User: The target is DNA polymerase III subunit beta from Ignavibacteria.

Target sequence: MKNNLANKIAEHRKELPFMQKEFDVDRIELFGSYLRKEQNSKSDLNLLVTFKKLPRLFKFLRLEKCLSDILKIKVDLVPKDSIKPTLRNQILNHTLRV

Starting antibody Fv: VH: QVQLQESGPGLVKPSETLSLTCTVSGGSIDDDEYYWGWIRQPPGKGLEWIGSISDKESPYYNPSLKSRVTISVDTSKNQFSLKMNSMTAADTAVYYCAREAHSIIEGEGIRLVSFFAYWGQGTLVTVSS VL: QSALTQPPSVSGAPGQRVAISCTGSSANIGAGVSVHWYQQLPRTAPKLLIYGNDERASGVPDRFSGSQSGTSASLVITGLQPEDEADYFCQSADLSRDTYVFGTGTKVTVL

Structure prediction before any mutation:
Amino acid sequence: MKNNLANKIAEHRKELPFMQKEFDVDRIELFGSYLRKEQNSKSDLNLLVTFKKLPRLFKFLRLEKCLSDILKIKVDLVPKDSIKPTLRNQILNHTLRV
Amino acid sequence: QVQLQESGPGLVKPSETLSLTCTVSGGSIDDDEYYWGWIRQPPGKGLEWIGSISDKESPYYNPSLKSRVTISVDTSKNQFSLKMNSMTAADTAVYYCAREAHSIIEGEGIRLVSFFAYWGQGTLVTVSS
Amino acid sequence: QSALTQPPSVSGAPGQRVAISCTGSSANIGAGVSVHWYQQLPRTAPKLLIYGNDERASGVPDRFSGSQSGTSASLVITGLQPEDEADYFCQSADLSRDTYVFGTGTKVTVL
């Protein structure tokens, strides 16, 4: 990526609250390779999302695409409330709120 | 074991409305994990999703069919129904009801998936004068 | 005009390996939408074989396997048996069409 991820998020953060409201999103968090700074130009951006209510597949996919378009990186969106307790500790200990 | 059974007329005249009902047994139609869908297959051809519903949300439809399709649910009878207006010969098909799984899987990554694990036997609907 | 294209037919002798491709686009498989596979025996309803790209449904033998890469998916049958003669359909969701989409279907013939 030409720009640092932190800078890219800062430039587009104003648009995220509208997206969160439109899709009933409670919280979005960064995790995975971009958080650990292990990314390359082909790395997906991993975002953990908390919903007020789990959406239908099409709404979820549209949110994922909208986030990818806003951030100009391929986003891999993961529903947080669906993570089993055994995996949750590993993921949640390494997240950055967006 | 959940079982689904379609019922309704096998013959419909052009321009008339198709009305089908799917009766669910061995499970409850108001289960939050599932949606209930209609899928059709013209003879010798592939499958086309028509739409899906749950008791707690508005139905959602294939946009190409949305203008003439209504799907509804009756939780007291454990049934859901399809109405399709303005039938033509092109609508001749086997019509299936199916349970749409809507859940998170954790295999090689955590993903939201939707697929059809349980199907009715199907009912042939012929549109002919 | 299906969003997912499959070969019309494949064939193999008993015991052989056959592979069925499901070719999509950036609007479906390439957008990361999972692929599911169904077997349809003559005059019967489709039966789920594989969901989530590579997970076997309950009761499906391990000679059936699925995979996904890029904008395509594949179903592989090893140790082909006479009862595997059927039509096979892939299924995904398409963001540009806003609908679930099924593949064009593949007839597997056991020689």
């Amino acid at each position: 990526m030409k720009n640092n991820l932190a800078n890219k998020i800062a430039e587009h953060r104003k648009e995220l609250p509208f997206m969160q409201k439109e899709f009933d999103v409670d919280r979005i968090e960064l995790f995975g390779s971009y958080l650990r700074k292990e990314q390359n130009s082909k790395s997906d951006l991993n975002l953990l999302v908390t919903f007020k209510k789990l959406p239908r597949l099409f709404k979820f996919l549209r949110l994922e695409k909208c986030l990818s378009d806003i951030l100009k990186i391929k986003v891999d969106l993961v529903p947080k409330d669906s993570i089993k307790p055994t995996l949750r500790n590993q993921i949640l200990n390494h997240t950055l709120r967006v | 074991q959940v079982q689904l059974q379609e019922s309704g007329p096998g013959l419909v005249k052009p321009s008339e409305t198709l009305s089908l009902t799917c009766t669910v047994s061995g499970g409850s139609i108001d289960d939050d994990e599932y949606y209930w869908g209609w899928i059709r297959q013209p003879p010798g051809k592939g499958l086309e999703w028509i739409g899906s519903i749950s008791d707690k949300e508005s139905p959602y439809y294939n946009p190409s069919l949305k203008s003439r399709v209504t799907i509804s649910v009756d939780t007291s009878k454990n049934q859901f129904s399809l109405k399709m207006n303005s039938m033509t010969a092109a609508d001749t098909a086997v019509y299936y009801c199916a349970r749409e799984a809507h859940s998170i899987i954790e295999g090689e990554g955590i993903r939201l998936v939707s697929f059809f694990a349980y199907w009715g036997q199907g009912t042939l609907v012929t549109v002919s004068s | 005009q299906s969003a997912l294209t499959q070969p019309p037919s494949v064939s193999g002798a008993p015991g052989q390996r056959v592979a069925i491709s499901c070719t999509g686009s950036s609007a479906n498989i390439g957008a990361g939408v999972s692929v599911h596979w169904y077997q349809q025996l003559p005059r019967t309803a489709p039966k789920l074989l594989i969901y989530g790209n590579d997970e076997r449904a309950s009761g499906v033998p391990d000679r059936f396997s699925g995979s996904q890469s890029g904008t395509s998916a594949s179903l592989v049958i090893t140790g082909l048996q006479p009862e595997d003669e059927a039509d096979y359909f892939c299924q995904s969701a398409d963001l540009s069409r806003d609908t679930y989409v099924f593949g064009t279907g593949t007839k597997v013939t056991v020689l």

Model: Every structure here is predicted, and every verdict on binding is computed from those structures rather than measured.

User: With each chain numbered sequentially, the first candidate carries heavy-chain Y35F, S58G and I110V. How does it fare?

Model: Y35 in CDR-H1 rests against target R56, S58 in CDR-H2 makes a backbone hydrogen bond to that arginine, and I110 in CDR-H3 touches target V78 and I83. The candidate ranks about level with the start, which remains the incumbent. F35 still meets R56, G58 has no lasting contact, and V110 keeps only V78. The salt bridge from heavy-chain E57 to R56 also goes, at no evident net cost.

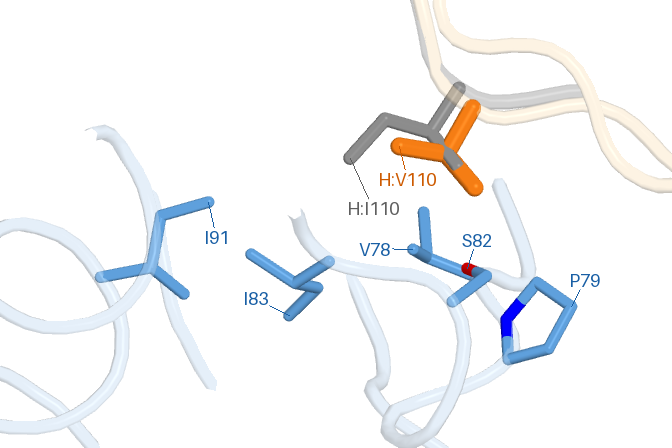
Heavy-chain I110V, with the old side chain in gray, the new one in orange, and target residues including V78 and I83 in blue. Throughout, dashed lines are the polar contacts of just the one model drawn; the text counts only contacts that most of the models share.

User: What about heavy-chain I110V alone?

Model: The isoleucine spans target V78 and I83. The prediction is essentially unchanged, and the incumbent stays. Valine, one carbon smaller, reaches only V78, which suggests that the I83 contact is dispensable.

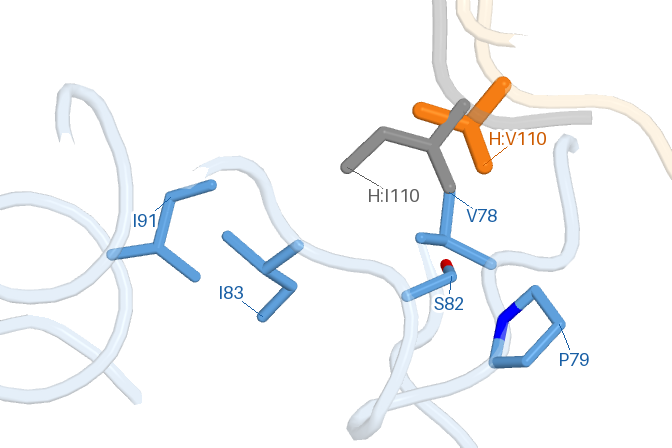
Heavy-chain I110V beside target V78, P79, S82, I83 and I91.

User: What happens with heavy-chain Y60W and L112I plus light-chain Y100F?

Model: Y60 in CDR-H2 lies against target R56 and F58, L112 in CDR-H3 against L57 and F60, and Y100 in CDR-L3 against F58. This candidate is predicted to bind worse and is dropped. It cannot be placed reliably on the target, so there are no contacts to explain the loss.

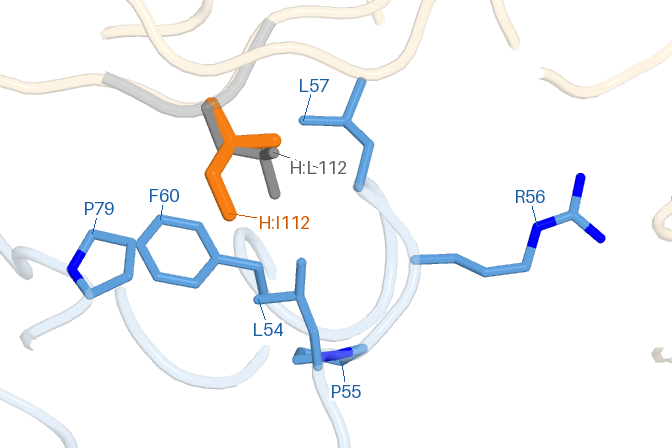
Heavy-chain L112I among target residues including L57, F60 and P79.

User: And heavy-chain L112Y with light-chain T99S?

Model: L112 touches target L57 and F60, while T99 in CDR-L3 only grazes F58. The pair comes out ahead in the prediction and becomes the incumbent. Y112 keeps the leucine's partners, adds target L54 and R56, and hydrogen-bonds to the P55 backbone, while heavy-chain H102 lets go of P55 and R56. S99 remains peripheral. The tyrosine's larger surface and hydroxyl offer a plausible reason, though neither substitution is tested alone.

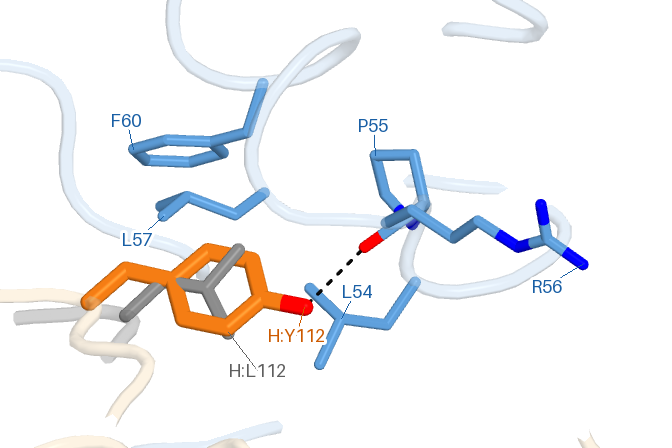
Heavy-chain L112Y with target L54, P55, R56, L57 and F60.

User: What does heavy-chain E106Q do?

Model: E106 in CDR-H3 contacts target K84 and L87 and hydrogen-bonds to the K84 backbone. The result is roughly a tie, so glutamate stays. Glutamine still touches K84 but bonds to the backbone of target S82 instead. The negative charge seems unnecessary here.

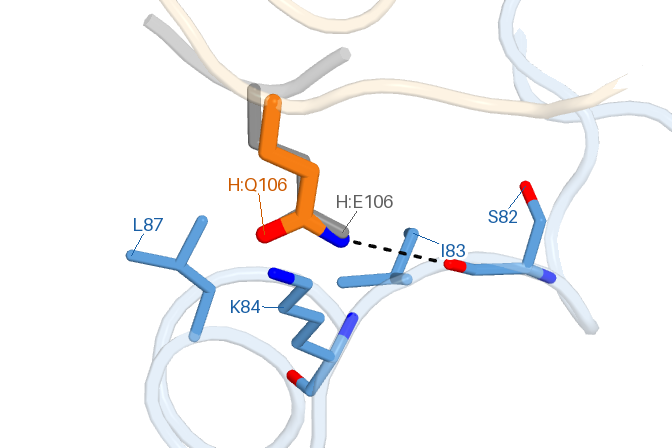
Heavy-chain E106Q near target S82, I83, K84 and L87.

User: How do heavy-chain Y60E, I110L and Y112R do together?

Model: Y60 meets target R56 and F58, and I110 meets V78, I83 and L87. Y112 covers target L54, R56, L57 and F60 and bonds to P55. The candidate is inferior by the score and is set aside. The antibody shifts, with E60 forming a salt bridge to R56 and a hydrogen bond to the L57 backbone, and L110 adding K84. However, R112 hardly reaches L57, and heavy-chain E57 loses its salt bridges to target K53 and R56. Trading an aromatic ring for a charge at a hydrophobic patch may be part of the cost.

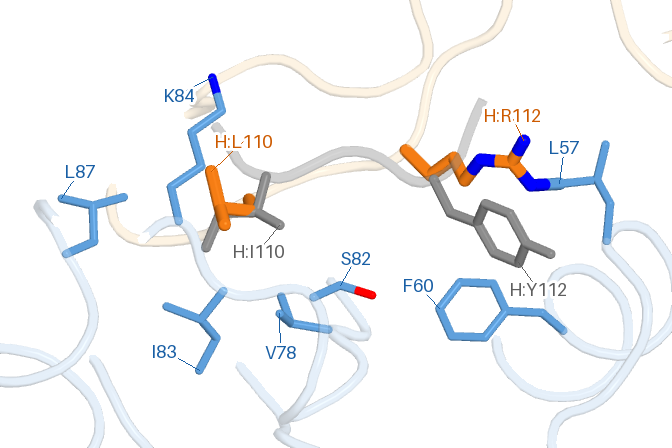
Heavy-chain I110L and Y112R with target residues including L57, F60, V78 and I83.

User: What about light-chain Y100F by itself?

Model: Y100 sits against target F58. Removing its hydroxyl leaves the ranking about where it is, and the incumbent stands. Phenylalanine makes the same contact, so the ring appears sufficient for it.

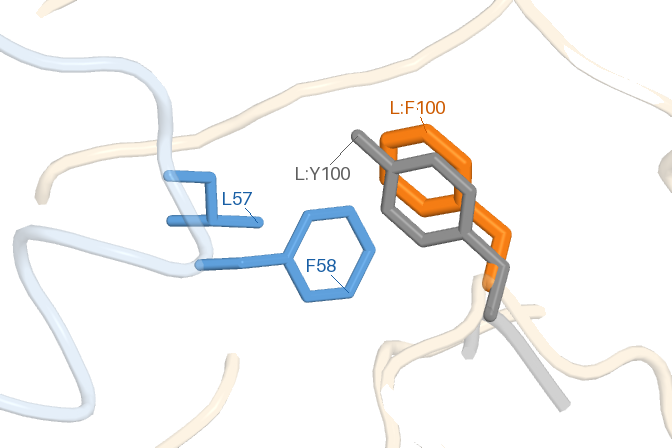
Light-chain Y100F beside target L57 and F58.

User: How does heavy-chain Y60S with Y112F compare?

Model: Y60 leans on target R56 and F58, while Y112 touches L54, R56, L57 and F60 and bonds to the P55 backbone. This pair ranks worse, so both tyrosines stay. S60 hydrogen-bonds to R56 but leaves F58, and F112 retains only L57 and F60. Target R56 gains a salt bridge to heavy-chain E100 but loses its bonds to heavy-chain E57 and S58. Reduced packing at either substituted position could be responsible.

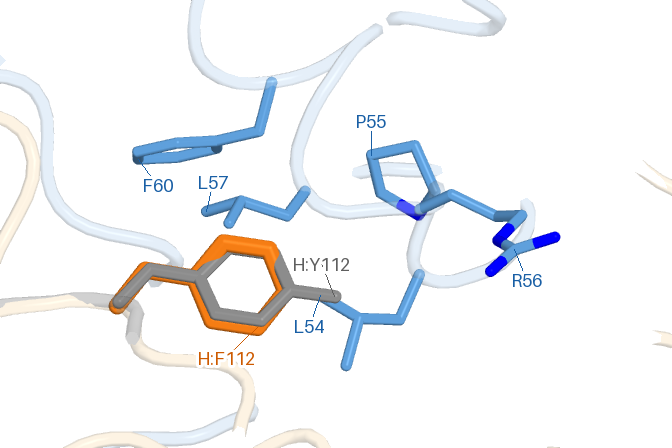
Heavy-chain Y112F with target L54, P55, R56, L57 and F60.

User: What of heavy-chain I110L with light-chain D94E and D98E?

Model: I110 contacts target V78, I83 and L87. In CDR-L3, D94 just brushes target F58, and D98 forms a salt bridge with R62. The candidate falls far behind in the prediction and is discarded. L110 now meets target F31, V78 and I91, E94 stays marginal, and E98 keeps the bridge while touching F58. Heavy-chain E106 loses target K84, and light-chain V33 loses target L61. Even conservative substitutions may disturb neighboring loops through their shape and length.

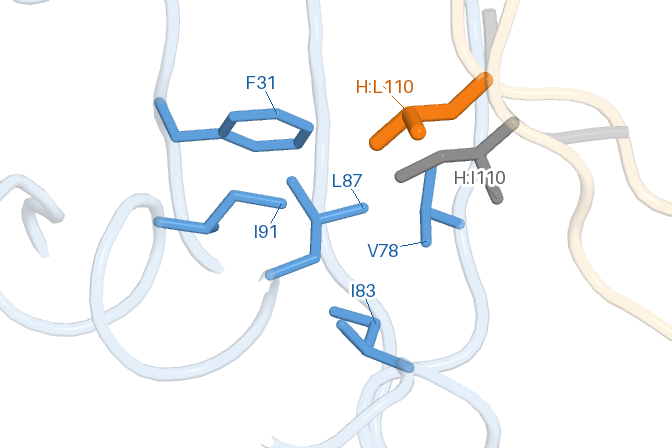
Heavy-chain I110L among target F31, V78, I83, L87 and I91.

User: And heavy-chain I110L paired with light-chain D98V?

Model: Again, I110 lies on target V78, I83 and L87, and D98 pairs with R62. Predicted binding is far worse, and neither substitution is kept. No dependable binding geometry emerges. Valine cannot form a salt bridge, but its effect cannot be separated from the leucine's.

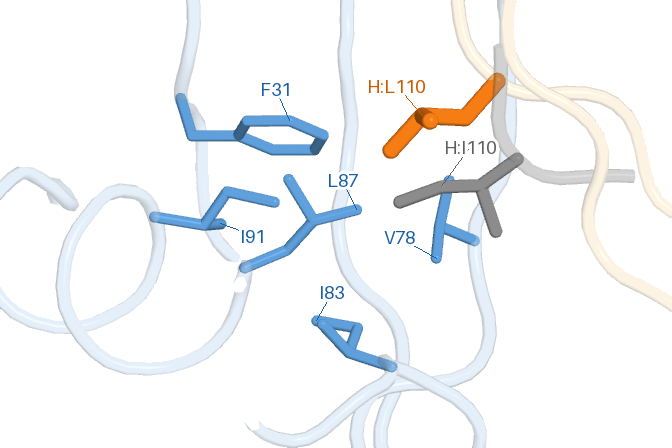
Heavy-chain I110L shown with target F31, V78, I83, L87 and I91.

User: What does light-chain Y100H do?

Model: The tyrosine's partner is target F58. Histidine is superior by the score, making this the new incumbent. H100 still touches F58, now joined by heavy-chain framework residue W49. Heavy-chain E33 gains a salt bridge to target K84, and heavy-chain S58 adds a hydrogen bond to target R56. Meanwhile heavy-chain Y35, E57 and I104 lose target R56, K53 and P79, respectively. Since phenylalanine makes little difference, histidine's smaller, more polar ring may be what lets the interface resettle.

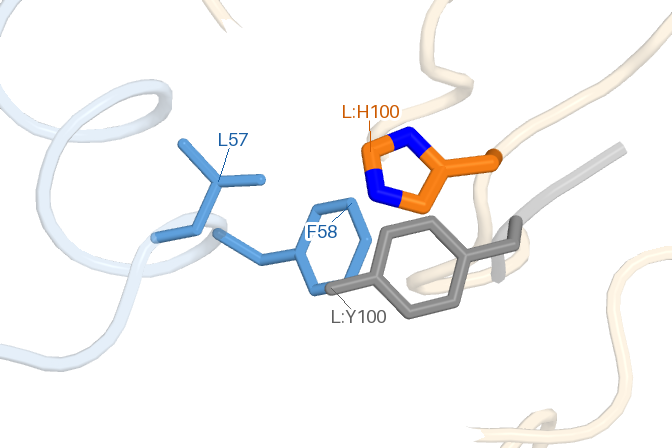
Light-chain Y100H beside target L57 and F58.

User: How about heavy-chain Y112N with light-chain A31Y?

Model: In this incumbent, Y112 lies against target F60 and P79, and A31 in CDR-L1 touches K65. The candidate ranks worse and is not adopted. In a shifted pose, N112 keeps F60 and hydrogen-bonds to target E64 and the L77 backbone. Y31 makes a backbone hydrogen bond to K65 and reaches target S68, K72 and I73. Heavy-chain I104, however, leaves target V78, S82 and I83, and the new polar contacts may not repay that lost packing.

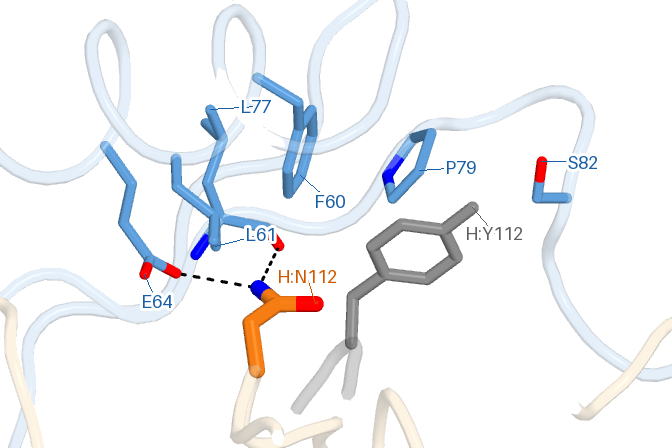
Heavy-chain Y112N with target residues including F60, E64, L77 and P79.

User: What comes of heavy-chain P59I and S114G plus light-chain S26Q?

Model: P59 in CDR-H2 makes a backbone hydrogen bond to target R56, S114 in CDR-H3 touches L57, and S26 in CDR-L1 skims K65. This combination comes out behind in the prediction, leaving the incumbent in place. I59 preserves the bond and Q26 stays at the fringe, but G114 nearly loses L57. Heavy-chain E33 no longer bridges to target K84, and heavy-chain W49 leaves target F58. Removing a proline and adding a glycine could both loosen the loops.

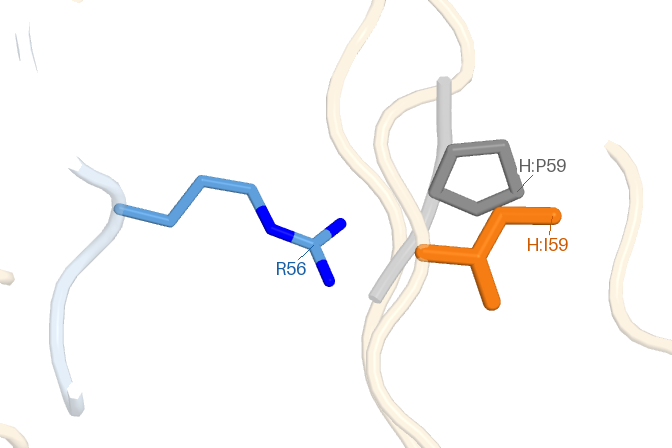
Heavy-chain P59I next to target R56.

User: How do heavy-chain H102R, I110P and S114A fare?

Model: All sit in CDR-H3, where H102 and S114 touch target L57 and I110 now touches F31 and I91. The candidate is predicted to bind better and takes over as the incumbent. Each new residue keeps its predecessor's partners, while heavy-chain Y60 gains packing against L57 and a hydrogen bond to its backbone. Proline might steady the loop, and alanine might suit the nonpolar L57 better than serine, but the credit belongs to the set.

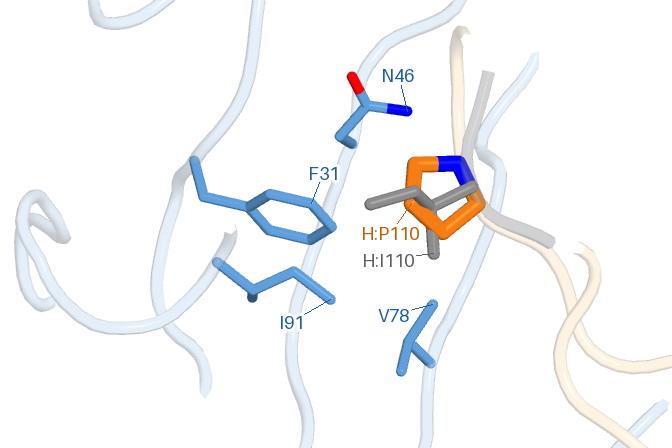
Heavy-chain I110P with target F31, N46, V78 and I91.

User: What about heavy-chain E106R with light-chain D98E?

Model: E106 rests on target L87, while D98 touches F58 and bridges to R62. By the score, this pair is far inferior, and it is rejected. E98 keeps both contacts, but R106 finds no stable partner and the antibody moves. Heavy-chain W49 loses target F58, and heavy-chain I104 loses target V78 and S82. Arginine may be unwelcome near the positive target K84, or the longer glutamate may displace the light chain.

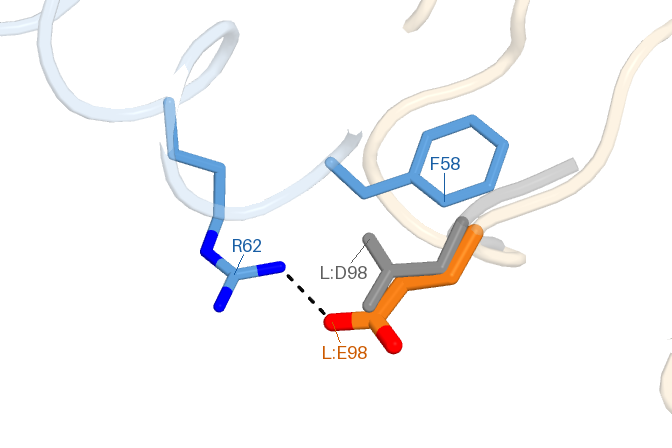
Light-chain D98E beside target F58 and R62.

User: And heavy-chain Y112P and F115Y with light-chain D98N?

Model: Y112 contacts target F60 and P79, F115 in CDR-H3 has no consistent target partner, and D98 engages F58 and R62. The candidate ranks far worse, so the incumbent holds. P112 keeps the same neighbors, Y115 remains unengaged, and N98 still touches F58 but replaces the salt bridge with a hydrogen bond. Heavy-chain W49, R102 and I104 lose target F58, L57 and V78, respectively. A loop distorted by proline and the missing charge are both plausible causes.

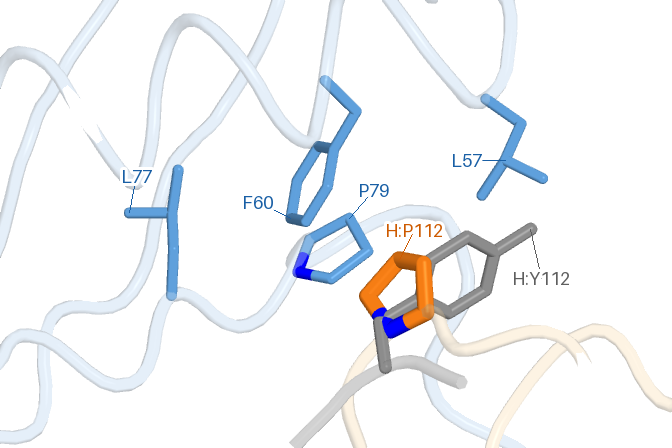
Heavy-chain Y112P among target L57, F60, L77 and P79.

User: What does light-chain D98M do alone?

Model: The aspartate lies against target F58 and pairs with the charge of R62. Methionine is predicted to bind worse, so aspartate stays. M98 touches both residues, and light-chain L95 gains a backbone hydrogen bond to R62, but the salt bridge is gone. Charge probably matters here. Length may matter too, since both glutamate candidates keep the bridge yet lose, although they carry other substitutions.

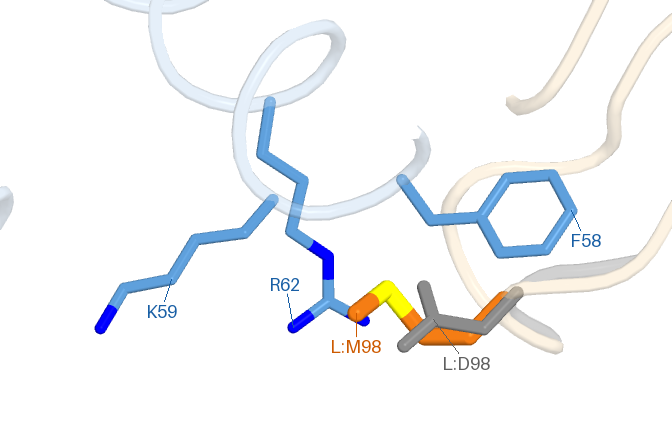
Light-chain D98M with target F58, K59 and R62.

User: Which design is best overall?

Model: The incumbent, carrying heavy-chain H102R, I110P, L112Y and S114A with light-chain T99S and Y100H. It is predicted to bind far better than the start, and its interface is modelled with confidence.

Final Fv: VH: QVQLQESGPGLVKPSETLSLTCTVSGGSIDDDEYYWGWIRQPPGKGLEWIGSISDKESPYYNPSLKSRVTISVDTSKNQFSLKMNSMTAADTAVYYCAREARSIIEGEGPRYVAFFAYWGQGTLVTVSS VL: QSALTQPPSVSGAPGQRVAISCTGSSANIGAGVSVHWYQQLPRTAPKLLIYGNDERASGVPDRFSGSQSGTSASLVITGLQPEDEADYFCQSADLSRDSHVFGTGTKVTVL

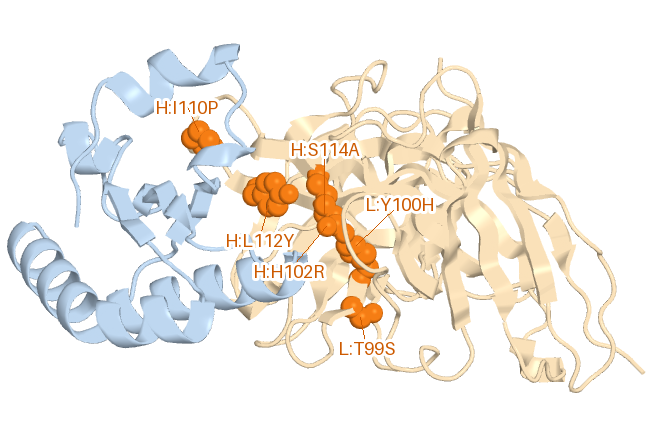
The whole final complex, with the target in pale blue, the antibody in pale orange, and side chains that differ from the start as orange spheres.

User: What does this target want from a binder?

Model: The predictions favor rings around target L57, F58 and F60, supplied by heavy-chain W49, Y60 and Y112 and light-chain H100, with heavy-chain R102 and the small A114 also against L57. Histidine at light-chain 100 is the only gain traced to a single substitution.

They also favor nonpolar CDR-H3 side chains on a second patch, with heavy-chain I104 against target V78, S82, I83 and L87, and heavy-chain P110 against target F31 and I91. Position 110 tolerates valine, whereas leucine appears only in losing combinations.

Acidic residues meet the target's positive charges: light-chain D98 pairs with R62, heavy-chain E57 with R56, and heavy-chain E33 with K84. Of these, only D98 is varied, and every candidate replacing it ranks lower.

The predictions therefore argue against changing that aspartate. More tentatively, because the evidence comes from combined substitutions, they disfavor replacing heavy-chain Y60 or Y112, placing arginine at heavy-chain 106, and gaining polar contacts at the expense of hydrophobic packing.